User: The target is the Tetracyclin repressor-like C-terminal domain-containing protein from Paracoccus.

Target sequence: MASQGNLYQTLVMAAKEHLDRTGRLPDSVAALASLAKVDLKDAQQIFASPQAIYDGLIYQGVILLNDALREGVLETDSQDPVSQLRALAEGYGEWAERNPALFRLLSEGLNQPMAEDGTLHRYTLSMRELFLRKLTEMRDLGILAKDTDLNDLLLVLHALVKGANTLFTTRSFDPWLHGDSRSSRLLTRIVFDEFINGILRSHAPVSEHAD

Starting minibinder: MKIKLSEKEIEKLEDIEEEFKEIYRILSEIRQEAFNSGDFDGADYLFDILDKILDFILFIRSLR

The predicted pose of the binder on its target:
Amino acid sequence: MASQGNLYQTLVMAAKEHLDRTGRLPDSVAALASLAKVDLKDAQQIFASPQAIYDGLIYQGVILLNDALREGVLETDSQDPVSQLRALAEGYGEWAERNPALFRLLSEGLNQPMAEDGTLHRYTLSMRELFLRKLTEMRDLGILAKDTDLNDLLLVLHALVKGANTLFTTRSFDPWLHGDSRSSRLLTRIVFDEFINGILRSHAPVSEHAD
Amino acid sequence: MKIKLSEKEIEKLEDIEEEFKEIYRILSEIRQEAFNSGDFDGADYLFDILDKILDFILFIRSLR
Repeated sequence: MASQGNLYQTLVMAAKEHLDRTGRLPDSVAALASLAKVDLKDAQQIFASPQAIYDGLIYQGVILLNDALREGVLETDSQDPVSQLRALAEGYGEWAERNPALFRLLSEGLNQPMAEDGTLHRYTLSMRELFLRKLTEMRDLGILAKDTDLNDLLLVLHALVKGANTLFTTRSFDPWLHGDSRSSRLLTRIVFDEFINGILRSHAPVSEHAD
Repeated sequence: MKIKLSEKEIEKLEDIEEEFKEIYRILSEIRQEAFNSGDFDGADYLFDILDKILDFILFIRSLR
């Protein structure tokens, strides 16, 4: 039998595997315990309800996404904050491609209220701070105009990402995407590229001595 | 910020950045082990530490 720490991971991985295979979470803690080949009483000490299983997977998904974003930045050798911002976007797309069921679950779960001082809220804000830092560096270096409102840019990015997530989850029946077979990774890249290229044009510094 | 750095100073900062990347990777593994063993408070604390280390790496990178 796994230790208590190993038990949590065993249950989370069994739930994730079931989600990947079927598109649905186990209906009960008893079903999860059966899938993981774990005694029900032990499973109930970890997850008291189906909602707790859902919450655990959302938590895991947010951690993994934070890791993917940071790995994207760490893997680039560039000092250029634009390149680093693109690396954040690539990290997002790669994670979504590798974790389609968690991506769907996380997209839905982050559209629910969360405790303001909770861990999930804080991890979600940590991702926002990664993007804010790159935009701040772009403004500090004069790539974006000094009067650029970075909160407005983050709002636009957030809306675009939420929109892309919705398109991915509803793509099979969305009339606007009829015949569009492009992957979620490609659609995500288009969204991030249009955002980045757009702000570079729209918020470019104004020349005082234009020719 | 535009700090003028010599070629030797730039090389030192590159070395420091690589050392902090290695520290980041080691602590990330320790965080994952804490999470897998059910030490969720420890894993949460290490998440905060890793976030600060990333900020520091990016700061060092901005100097060179």

Advisor: All structures and changes in binding described here are predictions, not measurements.

User: In the first trial, is the binder with Y24->T/D55->E stronger or weaker than the starting design?

Advisor: Neither; it is predicted to bind about equally. The binder's Y24, in its first helix, rests against target R70 and L74, while the smaller threonine keeps only L74. In the second helix, the longer E55 forms a salt bridge with target R133, which D55 hardly reaches. The loss and gain may cancel. The starting design remains the reference.

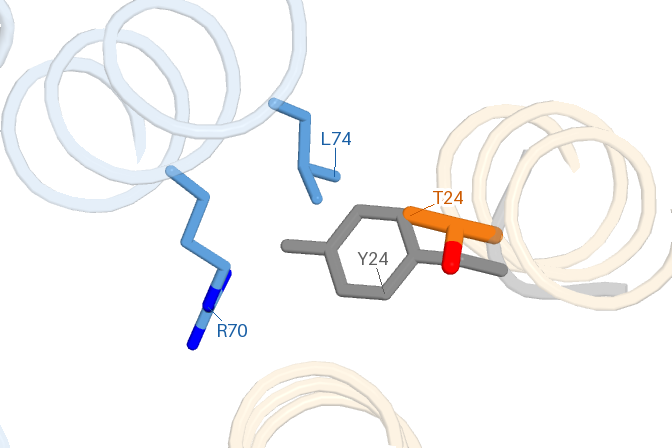
Y24->T beside target R70 and L74, with the old side chain gray, the new one orange and target residues blue. Dashes in these pictures mark polar contacts in a single prediction; the discussion ignores those that don't recur across predictions.

User: Does F59->D make this a better binder?

Advisor: Yes, a far better one in the predictions. The binder's F59, in the second helix, only grazes target R133, whereas aspartate forms a salt bridge with it. Binder K21 also gains a hydrogen bond to the backbone of target L74. Trading an underused hydrophobic ring for a complementary charge probably drives the gain. This design becomes the reference.

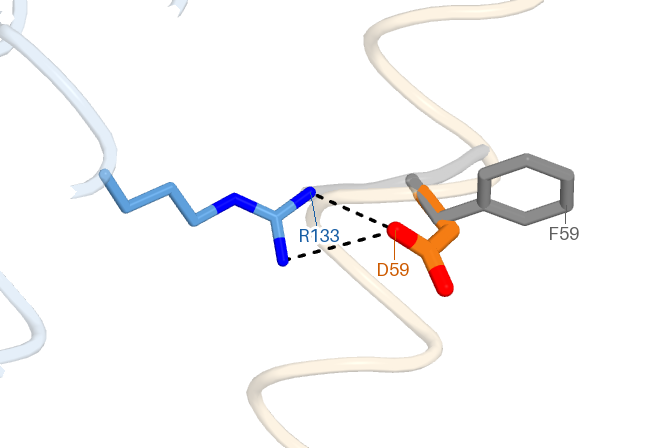
F59->D with target R133.

User: Would G38->Q/L54->I/L58->M count as affinity maturation?

Advisor: No, predicted affinity stays flat. Q38, in the binder's loop between the helices, picks up contact with target Y8. In the second helix, I54 keeps target R70 and L74 but loses L130, and M58 adds V73 while keeping R133. These look like modest exchanges of packing with no net benefit, and none is kept.

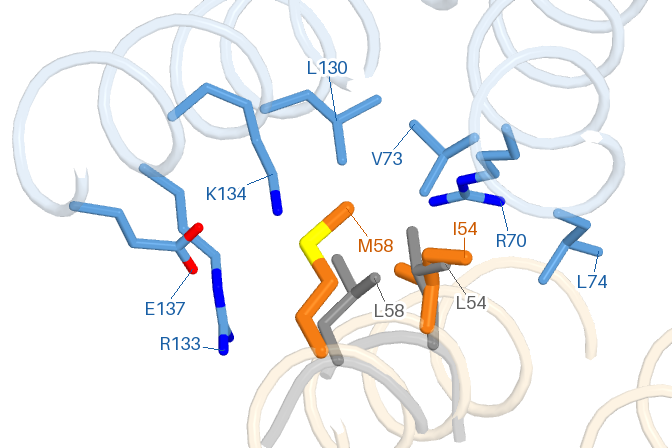
L58->M and L54->I among target R70, V73, L74, L130 and R133.

User: Sort Y24->D/L58->M into a bin: stronger, weaker or unchanged.

Advisor: Weaker, by prediction. The binder's D24 forms a salt bridge with target R70 but gives up the tyrosine's packing against R70 and L74. Meanwhile, binder F47 loses contact with R70, and binder D51 loses its bridge to it. M58 behaves as in the previous, neutral trial, so suspicion falls on D24, whose new ion pair may come at the expense of existing contacts. The reference stands.

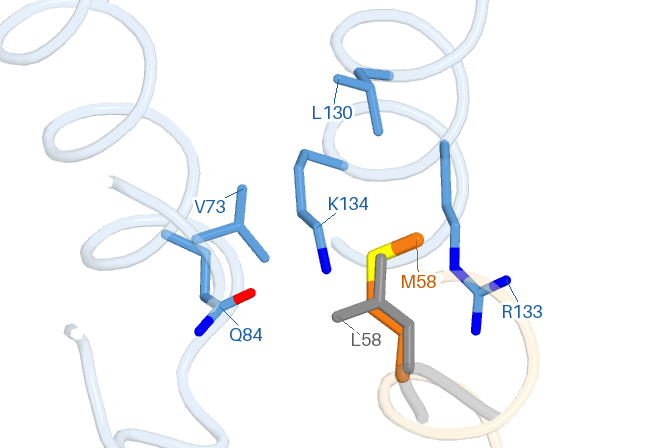
L58->M near target V73, L130 and R133.

User: I'm worried I57->L/S62->T might wreck binding. Should I be?

Advisor: Binding is predicted to worsen, so neither change is kept. The binder's I57, in the second helix, sits against target L74, and leucine, with its different branching, nearly loses that contact. T62 merely brushes target R133 and E137, just as serine does. Looser packing at L74 is the likelier cause, though the changes are not separated.

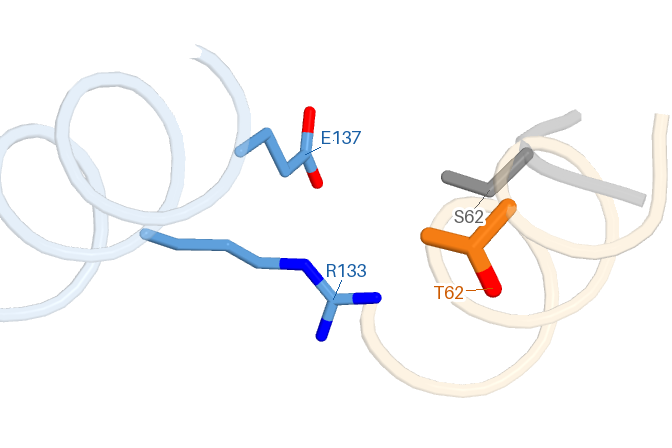
S62->T near target R133 and E137.

User: Would R25->Y/F35->Y/D51->N hurt the binder's grip?

Advisor: No, the grip is expected to improve, and this becomes the reference. In the binder's first helix, R25 has no lasting target contact, but Y25 lies against target L74 and hydrogen-bonds to E75. Y35 keeps the ring's packing with target Y59, Q60 and I63, adds Y8, and hydrogen-bonds to Y8 and the G56 backbone. N51 replaces a salt bridge to target R70 with a hydrogen bond and loses the bond to S126. The tyrosines plausibly help by combining packing with polar bonds, but no change can take sole credit.

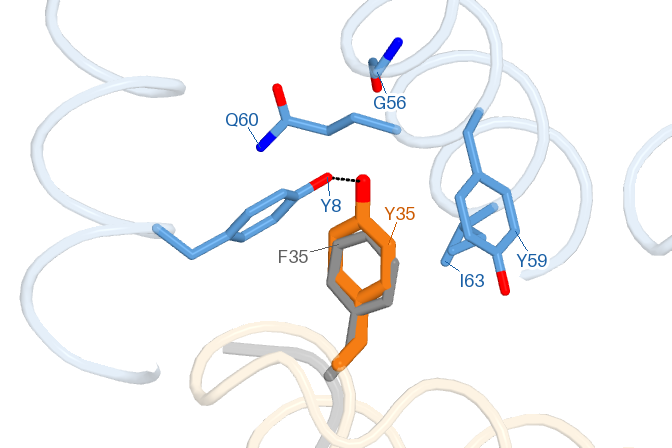
F35->Y among target Y8, G56, Y59, Q60 and I63.

User: Is the R31->V variant stronger or weaker than the reference?

Advisor: Much weaker, according to the prediction. The binder's R31 reaches from the first helix to form a salt bridge with target D67. Valine is short and uncharged, and makes no persistent target contact. Since this is the only change, the arginine's reach and charge appear central to the interface. R31 stays.

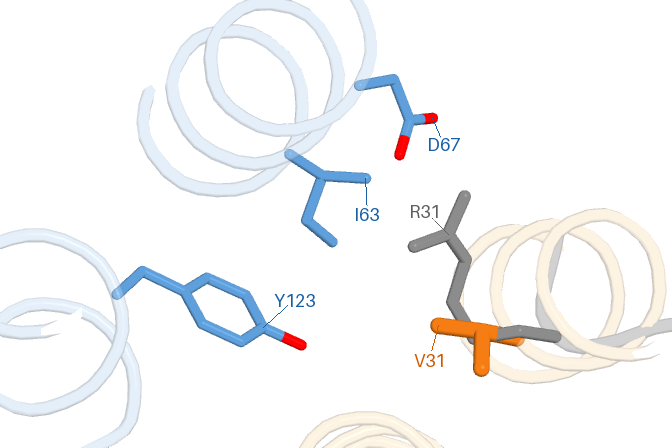
R31->V with target I63, D67 and Y123.

User: Does D55->S/S62->M give a better binder?

Advisor: Yes, it is predicted to, and both changes enter the reference. Near the end of the binder's second helix, M62 nestles against target E137 and L141, where serine scarcely makes contact. Position 55 exchanges its salt bridge with target R133 for a backbone hydrogen bond, while binder D59 still pairs with that arginine. Methionine's long, nonpolar side chain may supply the gain, though S55 could contribute.

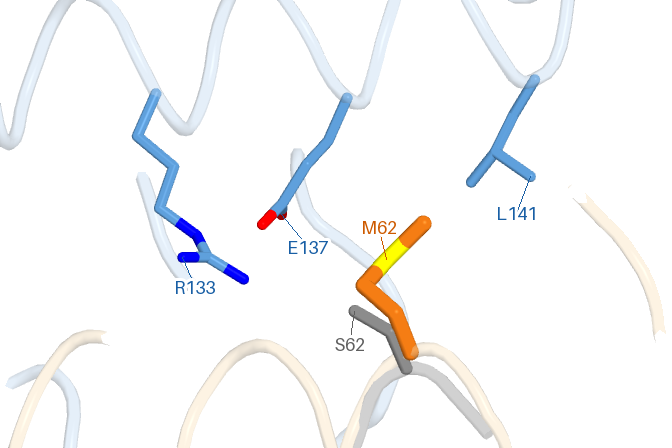
S62->M with target R133, E137 and L141.

User: Would F47->A mature affinity?

Advisor: No, it sharply erodes predicted affinity. The binder's F47, in the second helix, fits among target N66, R70, R122, Y123 and S126. Alanine only skims R70 and Y123, and binder Y24 and R31 lose their hydrogen bonds to those same residues, respectively. The ring seems to fill a central space that a methyl group cannot. F47 is retained.

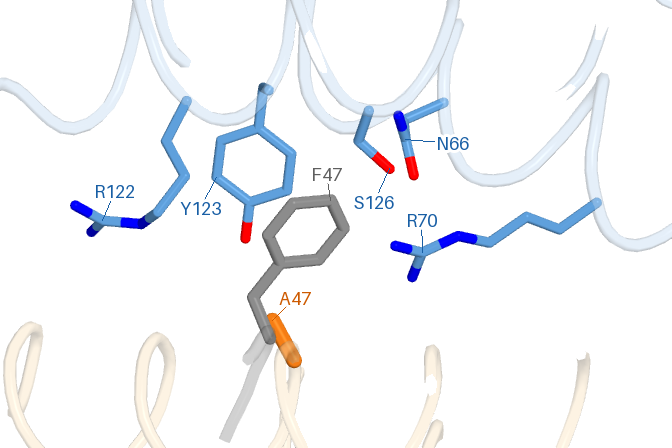
F47->A amid target N66, R70, R122, Y123 and S126.

User: Which bin for L58->I/R61->E/R64->S: stronger, weaker or unchanged?

Advisor: Weaker, by a large predicted margin. The binder's R61 hydrogen-bonds to the backbone of target V73, L74 and T76, and to Q84. Glutamate cannot donate such bonds, and is left touching target S78, with a backbone bond to Q79. I58 loses a backbone bond to target R133, and S64, at the binder's tip, almost lets go of Q79. Losing the R61 network is probably the main cost, although it is not isolated. All are dropped.

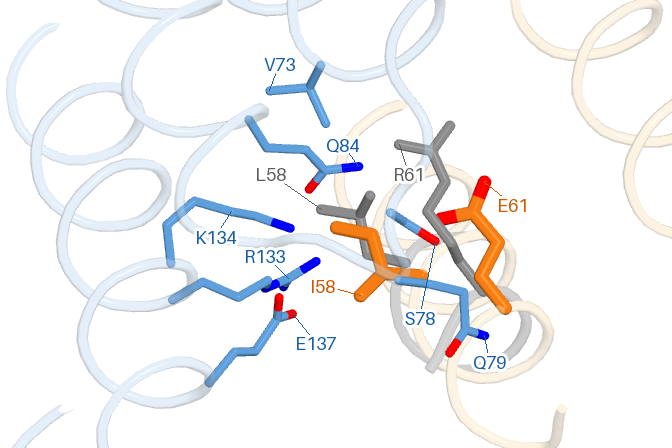
R61->E and L58->I near target V73, S78, Q79, Q84 and R133.

User: Should I worry that S28->K/A43->T will spoil binding?

Advisor: No, predicted binding is about the same. In the binder's first helix, K28 reaches target D67 and E71 and forms a salt bridge with E71, well beyond serine's faint contact with D67. T43, in the second helix, just brushes target Y59, I63 and Y123. Binder Y24 and R31 lose their hydrogen bonds to target R70 and Y123, perhaps offsetting the new bridge. The reference is unchanged.

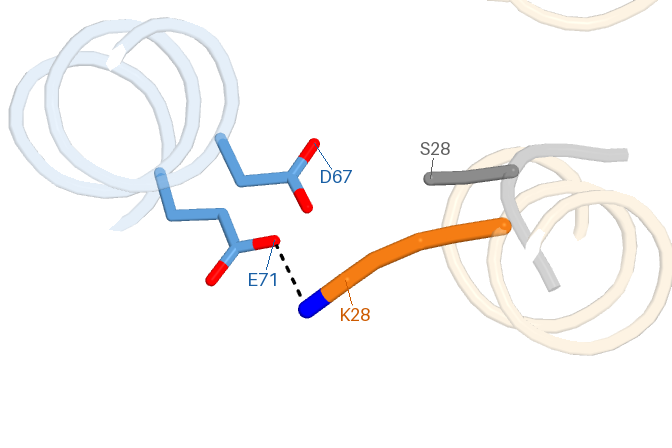
S28->K with target D67 and E71.

User: Would K21->R/L54->V loosen the binder's hold?

Advisor: Yes, the modelled hold weakens. The binder's K21, in the first helix, forms a salt bridge with target E75 and a hydrogen bond to the L74 backbone. Arginine has the same charge but makes neither bond, and simply leans on L74. The shorter V54 keeps target R70 but no longer reaches L74. Either loss could matter, and neither change is carried forward.

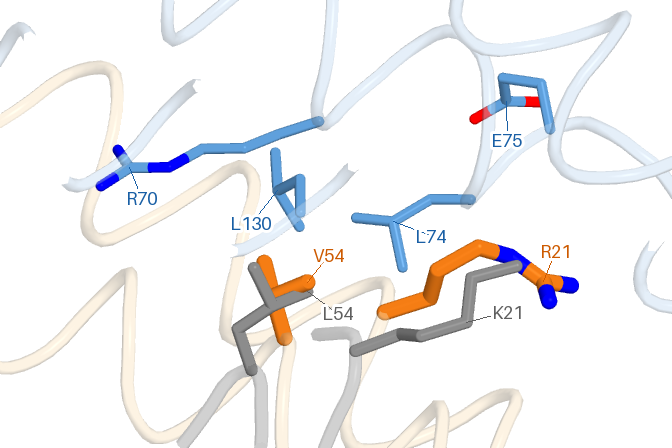
L54->V and K21->R near target R70, L74, E75 and L130.

User: Which describes L58->S, a stronger binder or a weaker one?

Advisor: A weaker one, in the model. The binder's L58 lies along target R133 and shares a backbone hydrogen bond with it. Serine gives up both for a hydrogen bond to target K134. That polar contact apparently cannot replace a larger nonpolar side chain, consistent with methionine appearing in a neutral trial earlier. L58 stays.

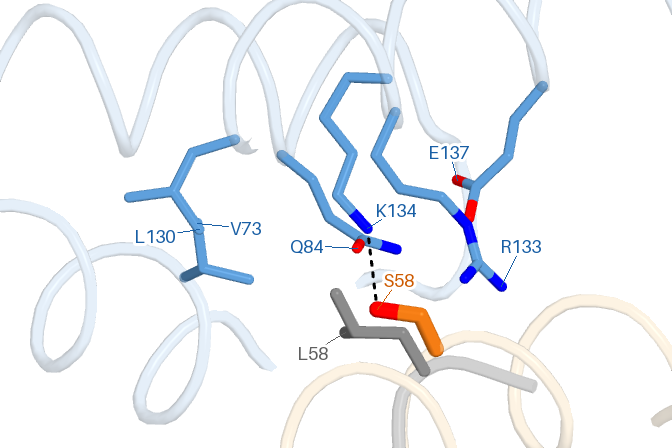
L58->S near target V73, L130, R133 and K134.

User: Does R64->M improve the binder?

Advisor: No, it makes no real difference to predicted binding. The binder's last residue, R64, rests against target Q79 and has a backbone hydrogen bond with it. Methionine keeps the packing without that bond, suggesting that a long side chain suffices here and charge is optional. The reference keeps R64.

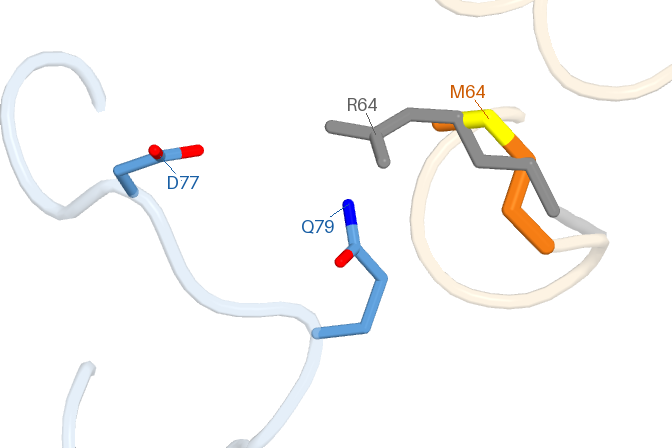
R64->M beside target D77 and Q79.

User: Would S37->E/F40->M/L50->N be an affinity-maturing set?

Advisor: No, computed affinity falls. The binder's E37, at the end of the first helix, makes firmer contact with target G5. In the second helix, M40 touches target Y8 as phenylalanine does, and position 50 remains at the fringe of target R70. These contacts do not explain the decline. Losing an aromatic ring or making position 50 polar might contribute. The reference stands.

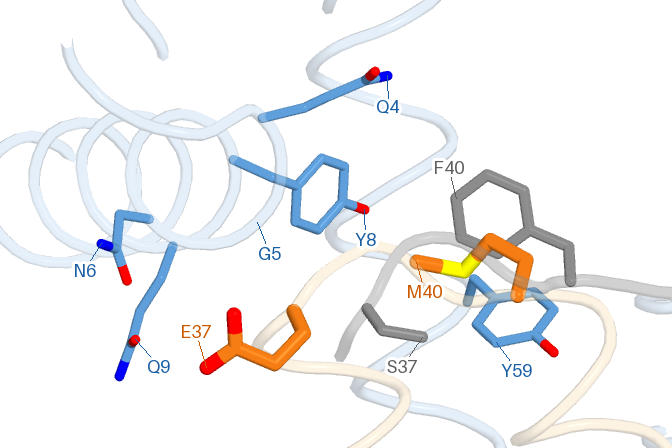
S37->E and F40->M near target Q4, G5, N6, Y8, Q9 and Y59.

User: Which design is best overall, and what does this target want?

Advisor: The best carries R25->Y/F35->Y/D51->N/D55->S/F59->D/S62->M and is predicted to bind far better than the start.

Final sequence: MKIKLSEKEIEKLEDIEEEFKEIYYILSEIRQEAYNSGDFDGADYLFDILNKILSFILDIRMLR

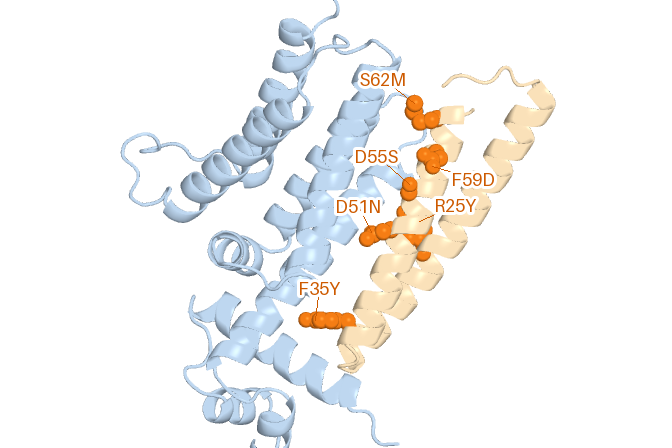
The final complex, with the target pale blue, the binder pale orange and side chains that differ from the start as orange spheres.

The clearest preferences in the predictions come from single changes. They favor a large aromatic at binder position 47 between target R70 and Y123, arginine at 31 facing target D67, aspartate at 59 facing target R133, and a sizeable nonpolar residue at 58 alongside that arginine.

With less certainty, because the changes come in groups, they favor arginine at binder 61 for the target backbone around V73 to T76, and lysine at 21 for target E75. Target L74 seems best covered by binder Y24, Y25, L54 and I57. Tyrosine at binder 35 suits the patch around target Y8 and Y59, and methionine at 62 suits target E137 and L141. Binder 64 tolerates the loss of its charge.

The predictions argue against shrinking binder residues 31, 47 or 58, and probably against making 61 acidic or loosening the packing around target L74. An extra salt bridge is not enough by itself: the designs that add one at binder 24 or 28 lose other contacts and show no predicted gain.